The target is hydantoin racemase from Hyphomicrobiales.

Target sequence: MSSLLLLPALLRQSAPQAKIAVLTYDSAHCGEDLLGIDDPGQRARIVIGGIEGGKFWHDELKRPAPPTDVAAIQADVAACVARLRSAHPDIATILFECAAFPAVAPAIRRVVKLPVYDITDLCRMTMASIA

Starting minibinder: NSRRVRRAIRIFIDILKSEAKMESNSRRFAKLSLKFLKKFRKNLRKAKKAGKDDVETYRRILKKFLSLYIKALEKGLGVDEAGDILAELDFDFN

Modelled complex:
Amino acid sequence: MSSLLLLPALLRQSAPQAKIAVLTYDSAHCGEDLLGIDDPGQRARIVIGGIEGGKFWHDELKRPAPPTDVAAIQADVAACVARLRSAHPDIATILFECAAFPAVAPAIRRVVKLPVYDITDLCRMTMASIA
Amino acid sequence: NSRRVRRAIRIFIDILKSEAKMESNSRRFAKLSLKFLKKFRKNLRKAKKAGKDDVETYRRILKKFLSLYIKALEKGLGVDEAGDILAELDFDFN
């Protein structure tokens, strides 16, 4: 369970032919079985991309890990979004699965001009539900 | 009653278990956050059994945790900074 809990709502509020890009740190860790979407038609609308090979991706493999470089996160995420949109021009929504990505959500929204959701949306929904 | 608070804690424990499997700096923050939420759940259960179920206090602590968790994620805070934030919440229990 993660920000992927948002997927059913995002699929329903989007046009039937529109795709959702799920961005994660390493796409090998985000298999289709983690999406919680059983319908093959709905699964076909979800594209998964990781930031493998980028600077932040490499930094997180180092021991000791260097200080978090938010500019590197932004570059890796932007490159991943660009790759996914080139292959899937019908992407209409972005969902950040990795908890490192909310730090760059405003910058990515500005560049790609698409809705971006992440786990902080679940946090805010939960705060509202216990008010 | 504290039922809504307990349900929210359960949901976020499950979320943080998923986050803790990732290879990233957020993995360590997720582990610290998970430790806090499990302690919070345990303390809430003990207080309920003792008839000390102060729902408003528990709601406030959970809201504070969620606000700090959002802030840490949006700022890209490291493990040490996240640890300092969670220590502040532990003080509220002790």
């Amino acid at each position: 369970m993660s920000s992927l809990l948002l997927l059913p709502a995002l699929l329903r509020q989007s046009a039937p032919q529109a795709k959702i890009a799920v961005l994660t740190y390493d796409s090998a860790h985000c298999g289709e079985d983690l999406l919680g979407i059983d319908d093959p038609g709905q699964r076909a609308r979800i594209v998964i991309g990781g930031i493998e090979g980028g600077k932040f991706w490499h930094d997180e493999l180092k021991r000791p890990a260097p200080p978090t470089d938010v500019a590197a996160i932004q570059a890796d995420v932007a490159a991943c979004v660009a790759r996914l949109r080139s292959a899937h021009p019908d992407i209409a929504t972005i969902l950040f699965e990795c908890a490192a990505f909310p730090a760059v959500a405003p910058a990515i929204r500005r560049v790609v001009k698409l809705p971006v959701y992440d786990i902080t949306d679940l946090c805010r929904m939960t705060m509202a539900s216990i008010a | 009653n504290s039922r809504r608070v307990r349900r929210a804690i359960r949901i976020f424990i499950d979320i943080l278990k998923s986050e803790a499997k990732m290879e990233s700096n957020s993995r360590r923050f997720a582990k610290l956050s998970l430790k806090f939420l499990k302690k919070f759940r345990k303390n809430l259960r003990k207080a309920k059994k003792a008839g000390k179920d102060d729902v408003e206090t528990y709601r406030r602590i959970l809201k504070k945790f969620l606000s700090l968790y959002i802030k840490a994620l949006e700022k890209g805070l490291g493990v040490d900074e996240a640890g300092d934030i969670l220590a502040e919440l532990d003080f509220d229990f002790n």

All structures and binding effects here are computed estimates that only experiments could confirm.

Problem: How does the starting binder respond to R4S/L62Y, in helices 1 and 3?

Solution: It is predicted to bind worse. Ser4 only grazes the target, as Arg4 did, and Tyr62 rests on target Ile130 like the leucine. However, binder Arg59 loses its hydrogen bond to that residue's backbone, and binder Phe12 leaves target Leu122 and Thr126. The bulkier ring may disturb its neighbors. The starting design remains the parent.

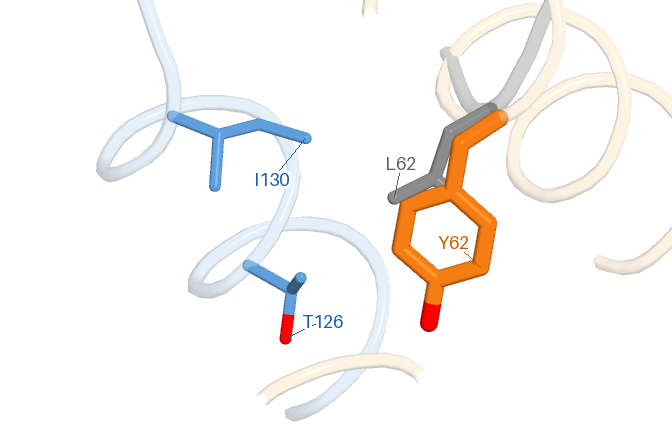
L62Y near target Thr126 and Ile130, with the old side chain gray, the new one orange and target residues blue. These views use one predicted model apiece and draw its polar contacts as dashes; a bond that most other predictions lack is treated as absent in the text.

Problem: What comes of E23K/K75S, in the first loop and helix 3?

Solution: Predicted affinity hardly moves, so the parent stays. Position 23 brushes target Tyr25 with either charge, and Ser75 gives up only faint contacts with target Val70 and Ala103.

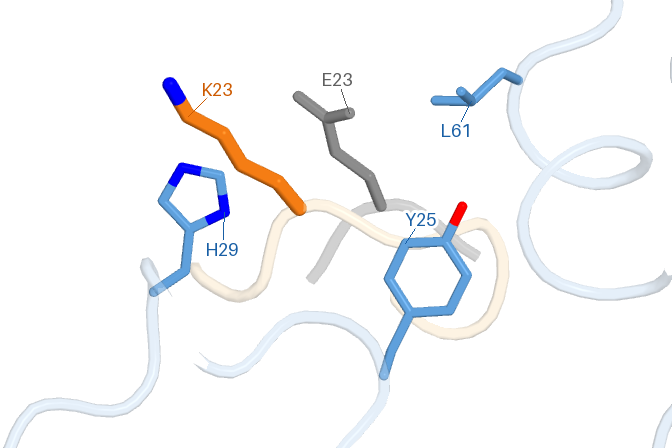
E23K beside target Tyr25, His29 and Leu61.

Problem: How does D14S/L73I, in helices 1 and 3, compare with the parent?

Solution: It ranks worse and is dropped. Ser14 loses Asp14's contact with target Met1. Ile73 still meets target Ala99, Pro102 and Thr120, but lacks Leu73's backbone hydrogen bond with target Ala103. Branching near the backbone may fit poorly here, though either mutation could be responsible.

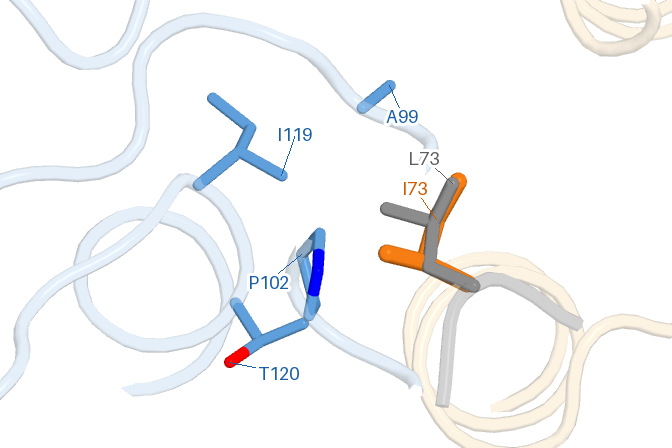
L73I among target Ala99, Pro102, Ile119 and Thr120.

Problem: What does R28M/L73F do in helices 2 and 3?

Solution: The pair is predicted to weaken binding greatly and is discarded. Met28 forfeits only a glancing contact with target Ala65. Phe73 trades target Thr120 for Ile119 and loses the backbone bond to target Ala103, suggesting that a rigid ring sits badly in leucine's place.

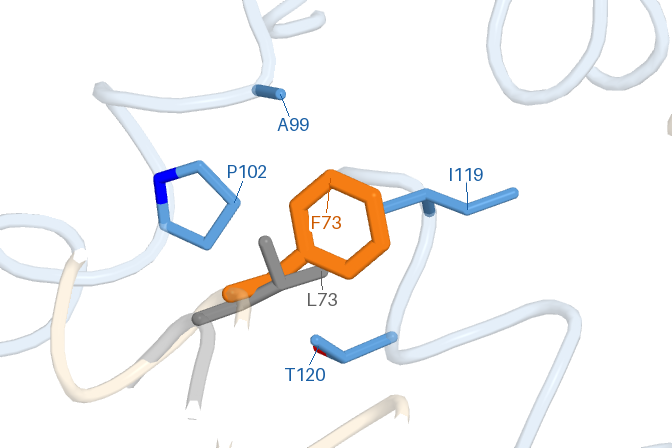
L73F with target Ala99, Pro102, Ile119 and Thr120.

Problem: Does N25Q/K63R, lengthening side chains in the first loop and helix 3, matter?

Solution: It scores level with the parent, which is retained. Gln25 keeps hydrogen bonds to target Thr68 and, through its backbone, Glu60, but loses Asn25's side-chain hold on Glu60. Arg63 exchanges contact with target Ala131 for a hydrogen bond to the backbone of target Met127. Gains and losses may cancel.

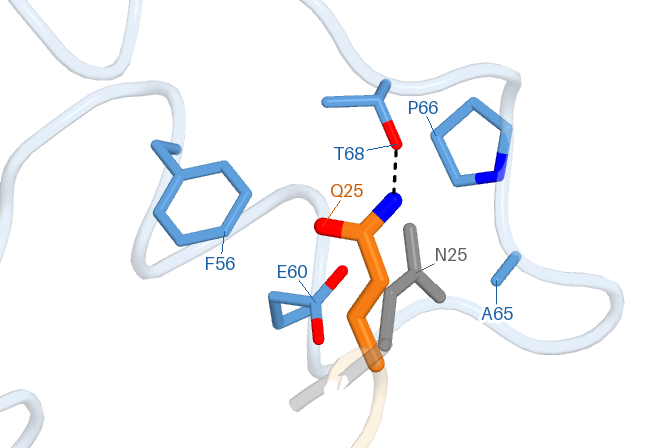
N25Q near target Phe56, Glu60 and Thr68.

Problem: Where does L66M/L73Y, both in helix 3, rank?

Solution: It ranks far worse, and the parent stands. Met66 preserves Leu66's contacts with target Cys123, Thr126 and Met127. Tyr73 keeps the backbone bond to target Ala103 but, like phenylalanine, loses target Thr120. Aromatic bulk at 73 is thus the likelier problem, although neither ring is tested alone.

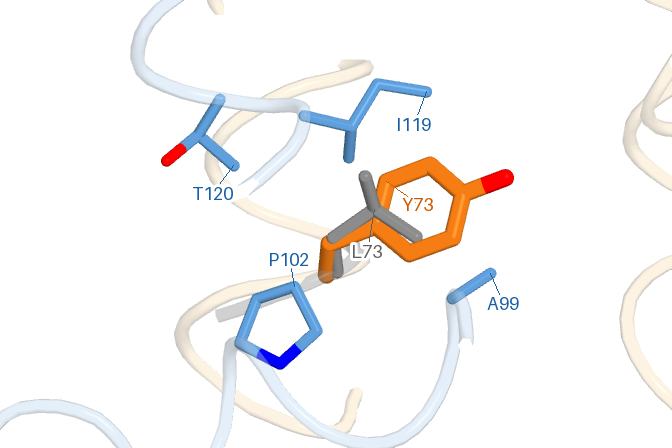
L73Y amid target Ala99, Pro102, Ile119 and Thr120.

Problem: What follows from M22Q/L66V, in the first loop and helix 3?

Solution: Predicted affinity is essentially unchanged, and neither mutation is kept. Gln22 stays against target Cys98, as Met22 did, and adds hydrogen bonds to the backbone of target Glu97 and Ala99. The shorter Val66 reaches target Met127 but no longer Cys123 or Thr126, perhaps offsetting that gain.

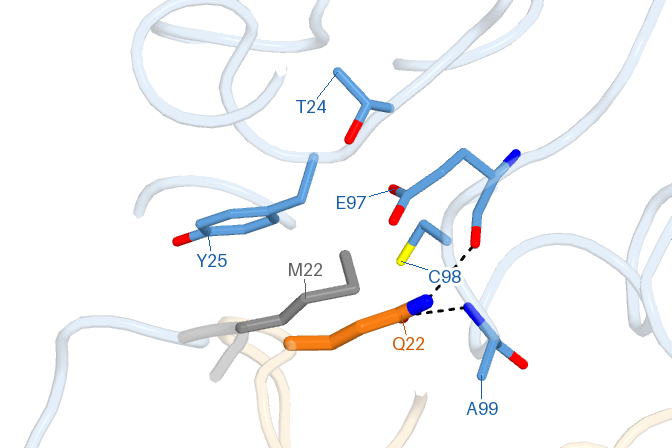
M22Q beside target Glu97, Cys98 and Ala99.

Problem: How do the helix 3 neighbors L73M/E74D fare?

Solution: They rank alongside the parent without replacing it. Met73 retains all of leucine's contacts and adds target Ile119, while Asp74 preserves the salt bridge with target Arg124. A flexible, nonpolar chain apparently adapts to this site.

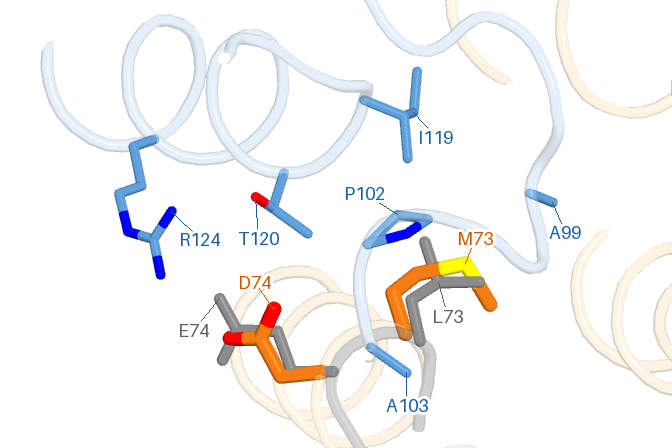
L73M/E74D with target Ala99, Pro102, Thr120 and Arg124.

Problem: What happens with M22R/E23P in the first loop?

Solution: The design is predicted to bind better and becomes the parent. Where Met22 lay against target Cys98, Arg22 forms a salt bridge with target Glu97 and a hydrogen bond to target Thr24. A positive charge should suit this spot, especially with binder Glu19 near Glu97 in the starting design. Pro23 makes little contact but may stiffen the loop, so the credit cannot be divided.

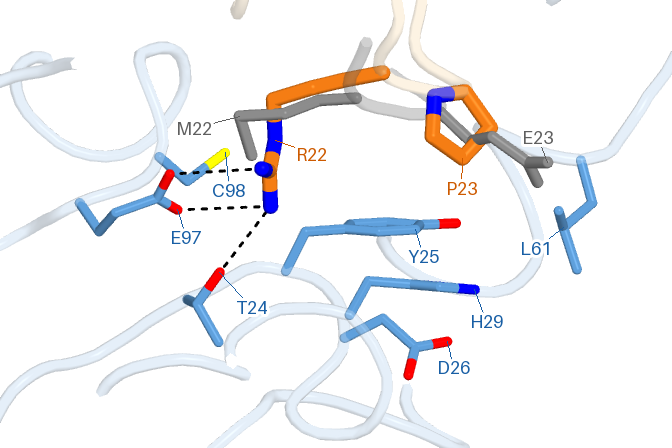
M22R/E23P near target Thr24, Tyr25, Glu97 and Cys98.

Problem: What is the effect of S18W/R59G, in helices 1 and 3?

Solution: Predicted binding stays about the same, as does the parent. Ser18 only skimmed target Met1, whereas Trp18 covers target Met1, Ser2, Leu4 and Leu34 and hydrogen-bonds to Ser2 and Glu97. Gly59 loses arginine's bond to the backbone of target Ile130, which binder Lys63 takes over. More contact need not improve a prediction.

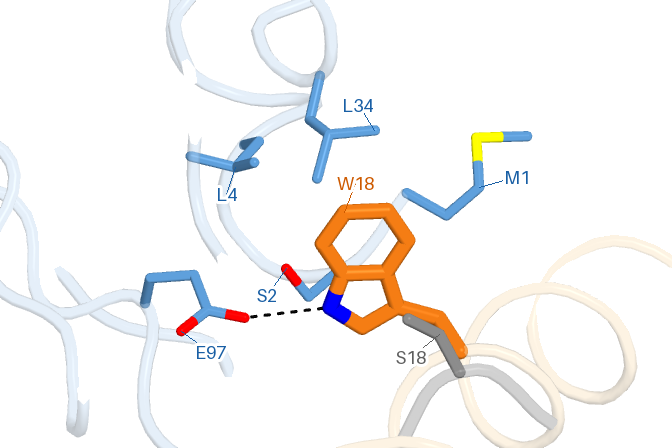
S18W among target Met1, Ser2, Leu4, Leu34 and Glu97.

Problem: And F12W/R59F, in those same helices?

Solution: Predicted affinity decreases, so both are set aside. Trp12 keeps Phe12's contacts with target Leu122 and Cys123, hydrogen-bonds to target Thr126 and reaches target Ile119, which binder Ile15 loses. Phe59 lies against target Ile130 without arginine's hydrogen bond. Since the Gly59 design tolerated that loss, crowding by either ring is a plausible cause.

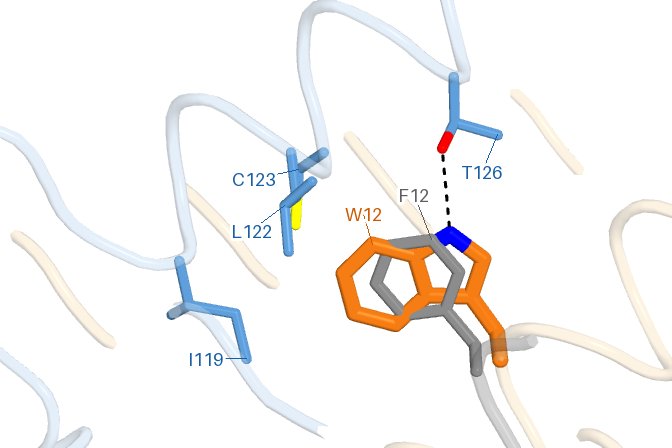
F12W with target Ile119, Leu122, Cys123 and Thr126.

Problem: How does I13L/N25Q, in helix 1 and the first loop, perform?

Solution: Predicted affinity increases greatly, making this the new parent. The binder settles into a different position. Gln25 leaves Asn25's partners, target Glu60 and Pro66, to lie against target Cys98 and Ala99 and hydrogen-bond to the Ala99 backbone. Binder Phe12 leaves its target patch, while binder Val5 meets target Ile130. Position 13 has no lasting target contact with either residue. N25Q brought no gain earlier alongside K63R, so its value may depend on Leu13 or the Arg22/Pro23 loop.

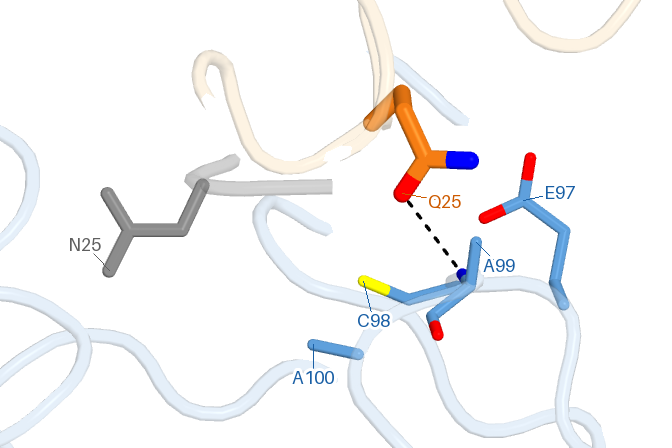
N25Q near target Cys98 and Ala99, with the old binder overlaid on the new pose.

Problem: What does S67T/E81V change, in helices 3 and 4?

Solution: It scores about even with the parent and is not adopted. Thr67, like serine, just brushes target Met127. Val81 cannot make Glu81's hydrogen bonds to target Thr68, but binder Asp80 steps in, possibly compensating.

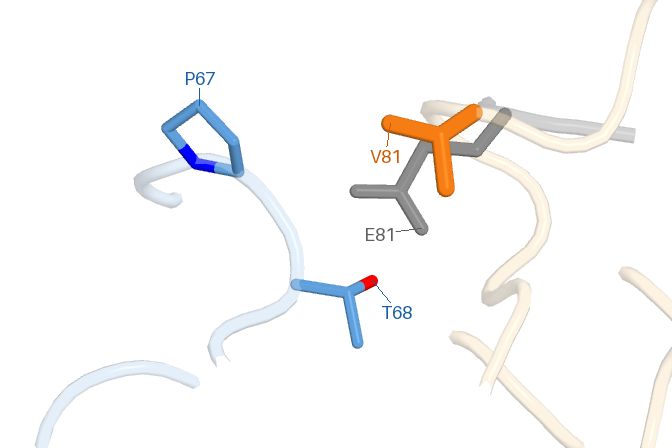
E81V beside target Pro67 and Thr68.

Problem: How does V5W/F29V, in helices 1 and 2, compare?

Solution: No real change in affinity is predicted, and the parent carries on. Trp5 touches target Ile130 as valine did, and Val29 keeps phenylalanine's contacts with target Ala99 and Ala100. Both nonpolar sites seem forgiving about size.

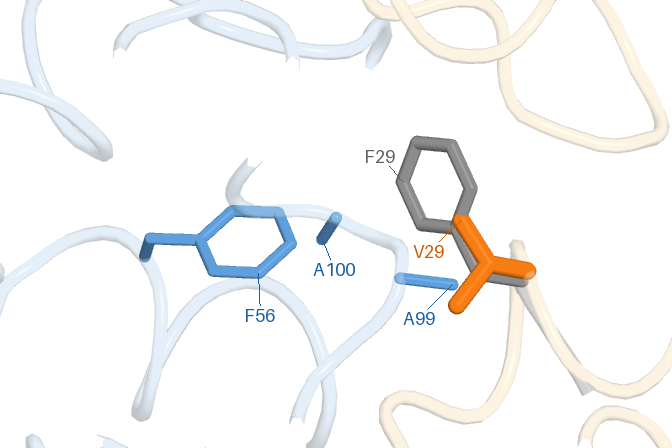
F29V near target Phe56, Ala99 and Ala100.

Problem: What if R28Y/E74L removes charges from helices 2 and 3?

Solution: The ranking holds steady, leaving the parent in place. Tyr28 loses Arg28's salt bridge with target Glu60 and hydrogen bond to target Thr68, yet still lies against both. Leu74 swaps the salt bridge with target Arg124 for contact with target Pro102. Nonpolar contact may make up for the lost charge pairs.

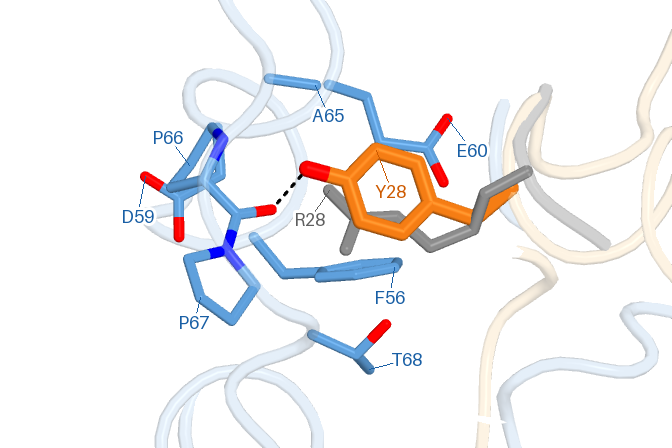
R28Y among target Phe56, Glu60, Pro66 and Thr68.

Problem: What about R27K/E74P, also in helices 2 and 3?

Solution: The pair is predicted to leave binding much as it is, and is not kept. Lys27 retains the backbone hydrogen bond to target Glu60 while escaping Arg27's closeness to the like-charged target Arg63. Pro74 touches target Thr120, but the salt bridge with target Arg124 and binder Leu73's backbone bond to target Ala103 disappear. Neither appears essential here.

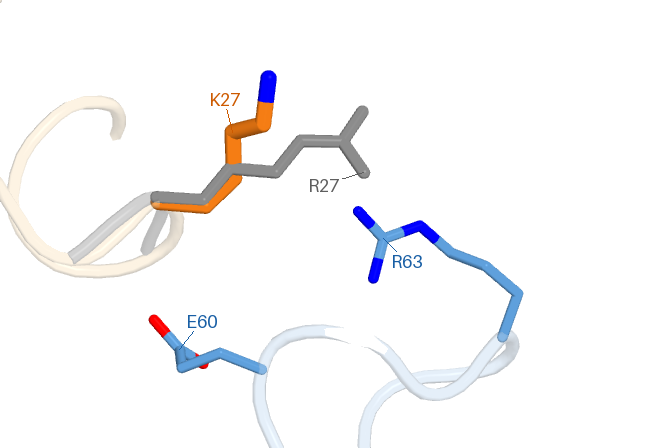
R27K beside target Glu60 and Arg63.

Problem: What results from K63R/G76E, in helix 3 and the following loop?

Solution: The design scores far below the parent and is rejected. Arg63 loses Lys63's contact with target Ile130, and Glu76 loses glycine's light touch on target Thr68, Val70 and Ala103. The binder repositions, breaking first-loop hydrogen bonds to target Thr24 and Glu97. K63R was tolerated in an earlier pair, so glutamate may be too large or charged for glycine's place, though the parent also differs.

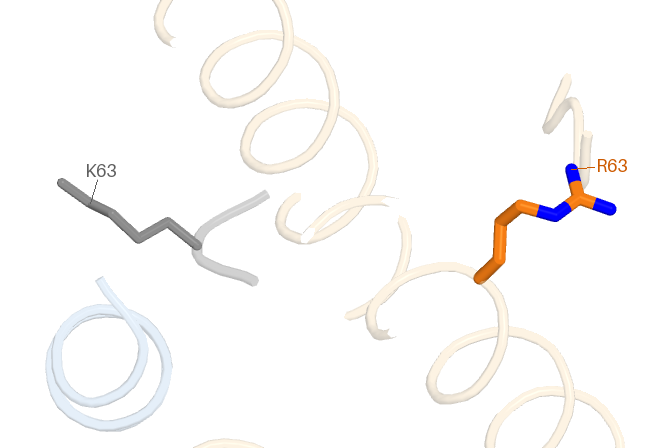
K63R with the old binder overlaid on the new pose and no target residue near enough to draw.

The best design overall carries I13L/M22R/E23P/N25Q and ranks far better than the start, with a confidently predicted interface.

Final sequence: NSRRVRRAIRIFLDILKSEAKRPSQSRRFAKLSLKFLKKFRKNLRKAKKAGKDDVETYRRILKKFLSLYIKALEKGLGVDEAGDILAELDFDFN

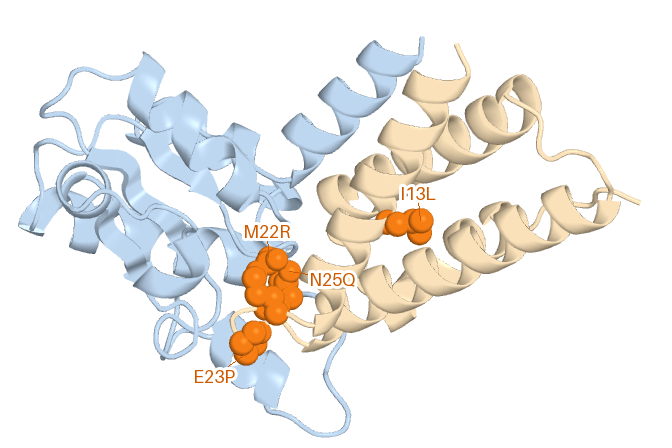
The final complex, with the target pale blue, the binder pale orange and mutated side chains as orange spheres.

The predictions favor a binder with a nonpolar helical face and a polar loop. On helix 3, Leu66, Tyr69, Ile70 and Leu73 cover the target surface around Ala99, Pro102, Thr120, Cys123 and Met127, with leucine or methionine preferred at 73. On helix 1, nonpolar Ile15 meets target Met1, Ile119 and Leu122. In the loop, the favored combination is positive Arg22 against target Glu97, Pro23 beside it, and the Gln25 amide at target Ala99, accompanied by Leu13. Binder residues 26 to 28 hydrogen-bond to target Glu60, though the salt bridges from binder positions 28 and 74 appear replaceable. The changes to avoid, all inferred from paired mutations, are chiefly aromatic rings at 73 and glutamate at Gly76, and more tentatively isoleucine at 73 and added rings or ring bulk at 12, 59 and 62.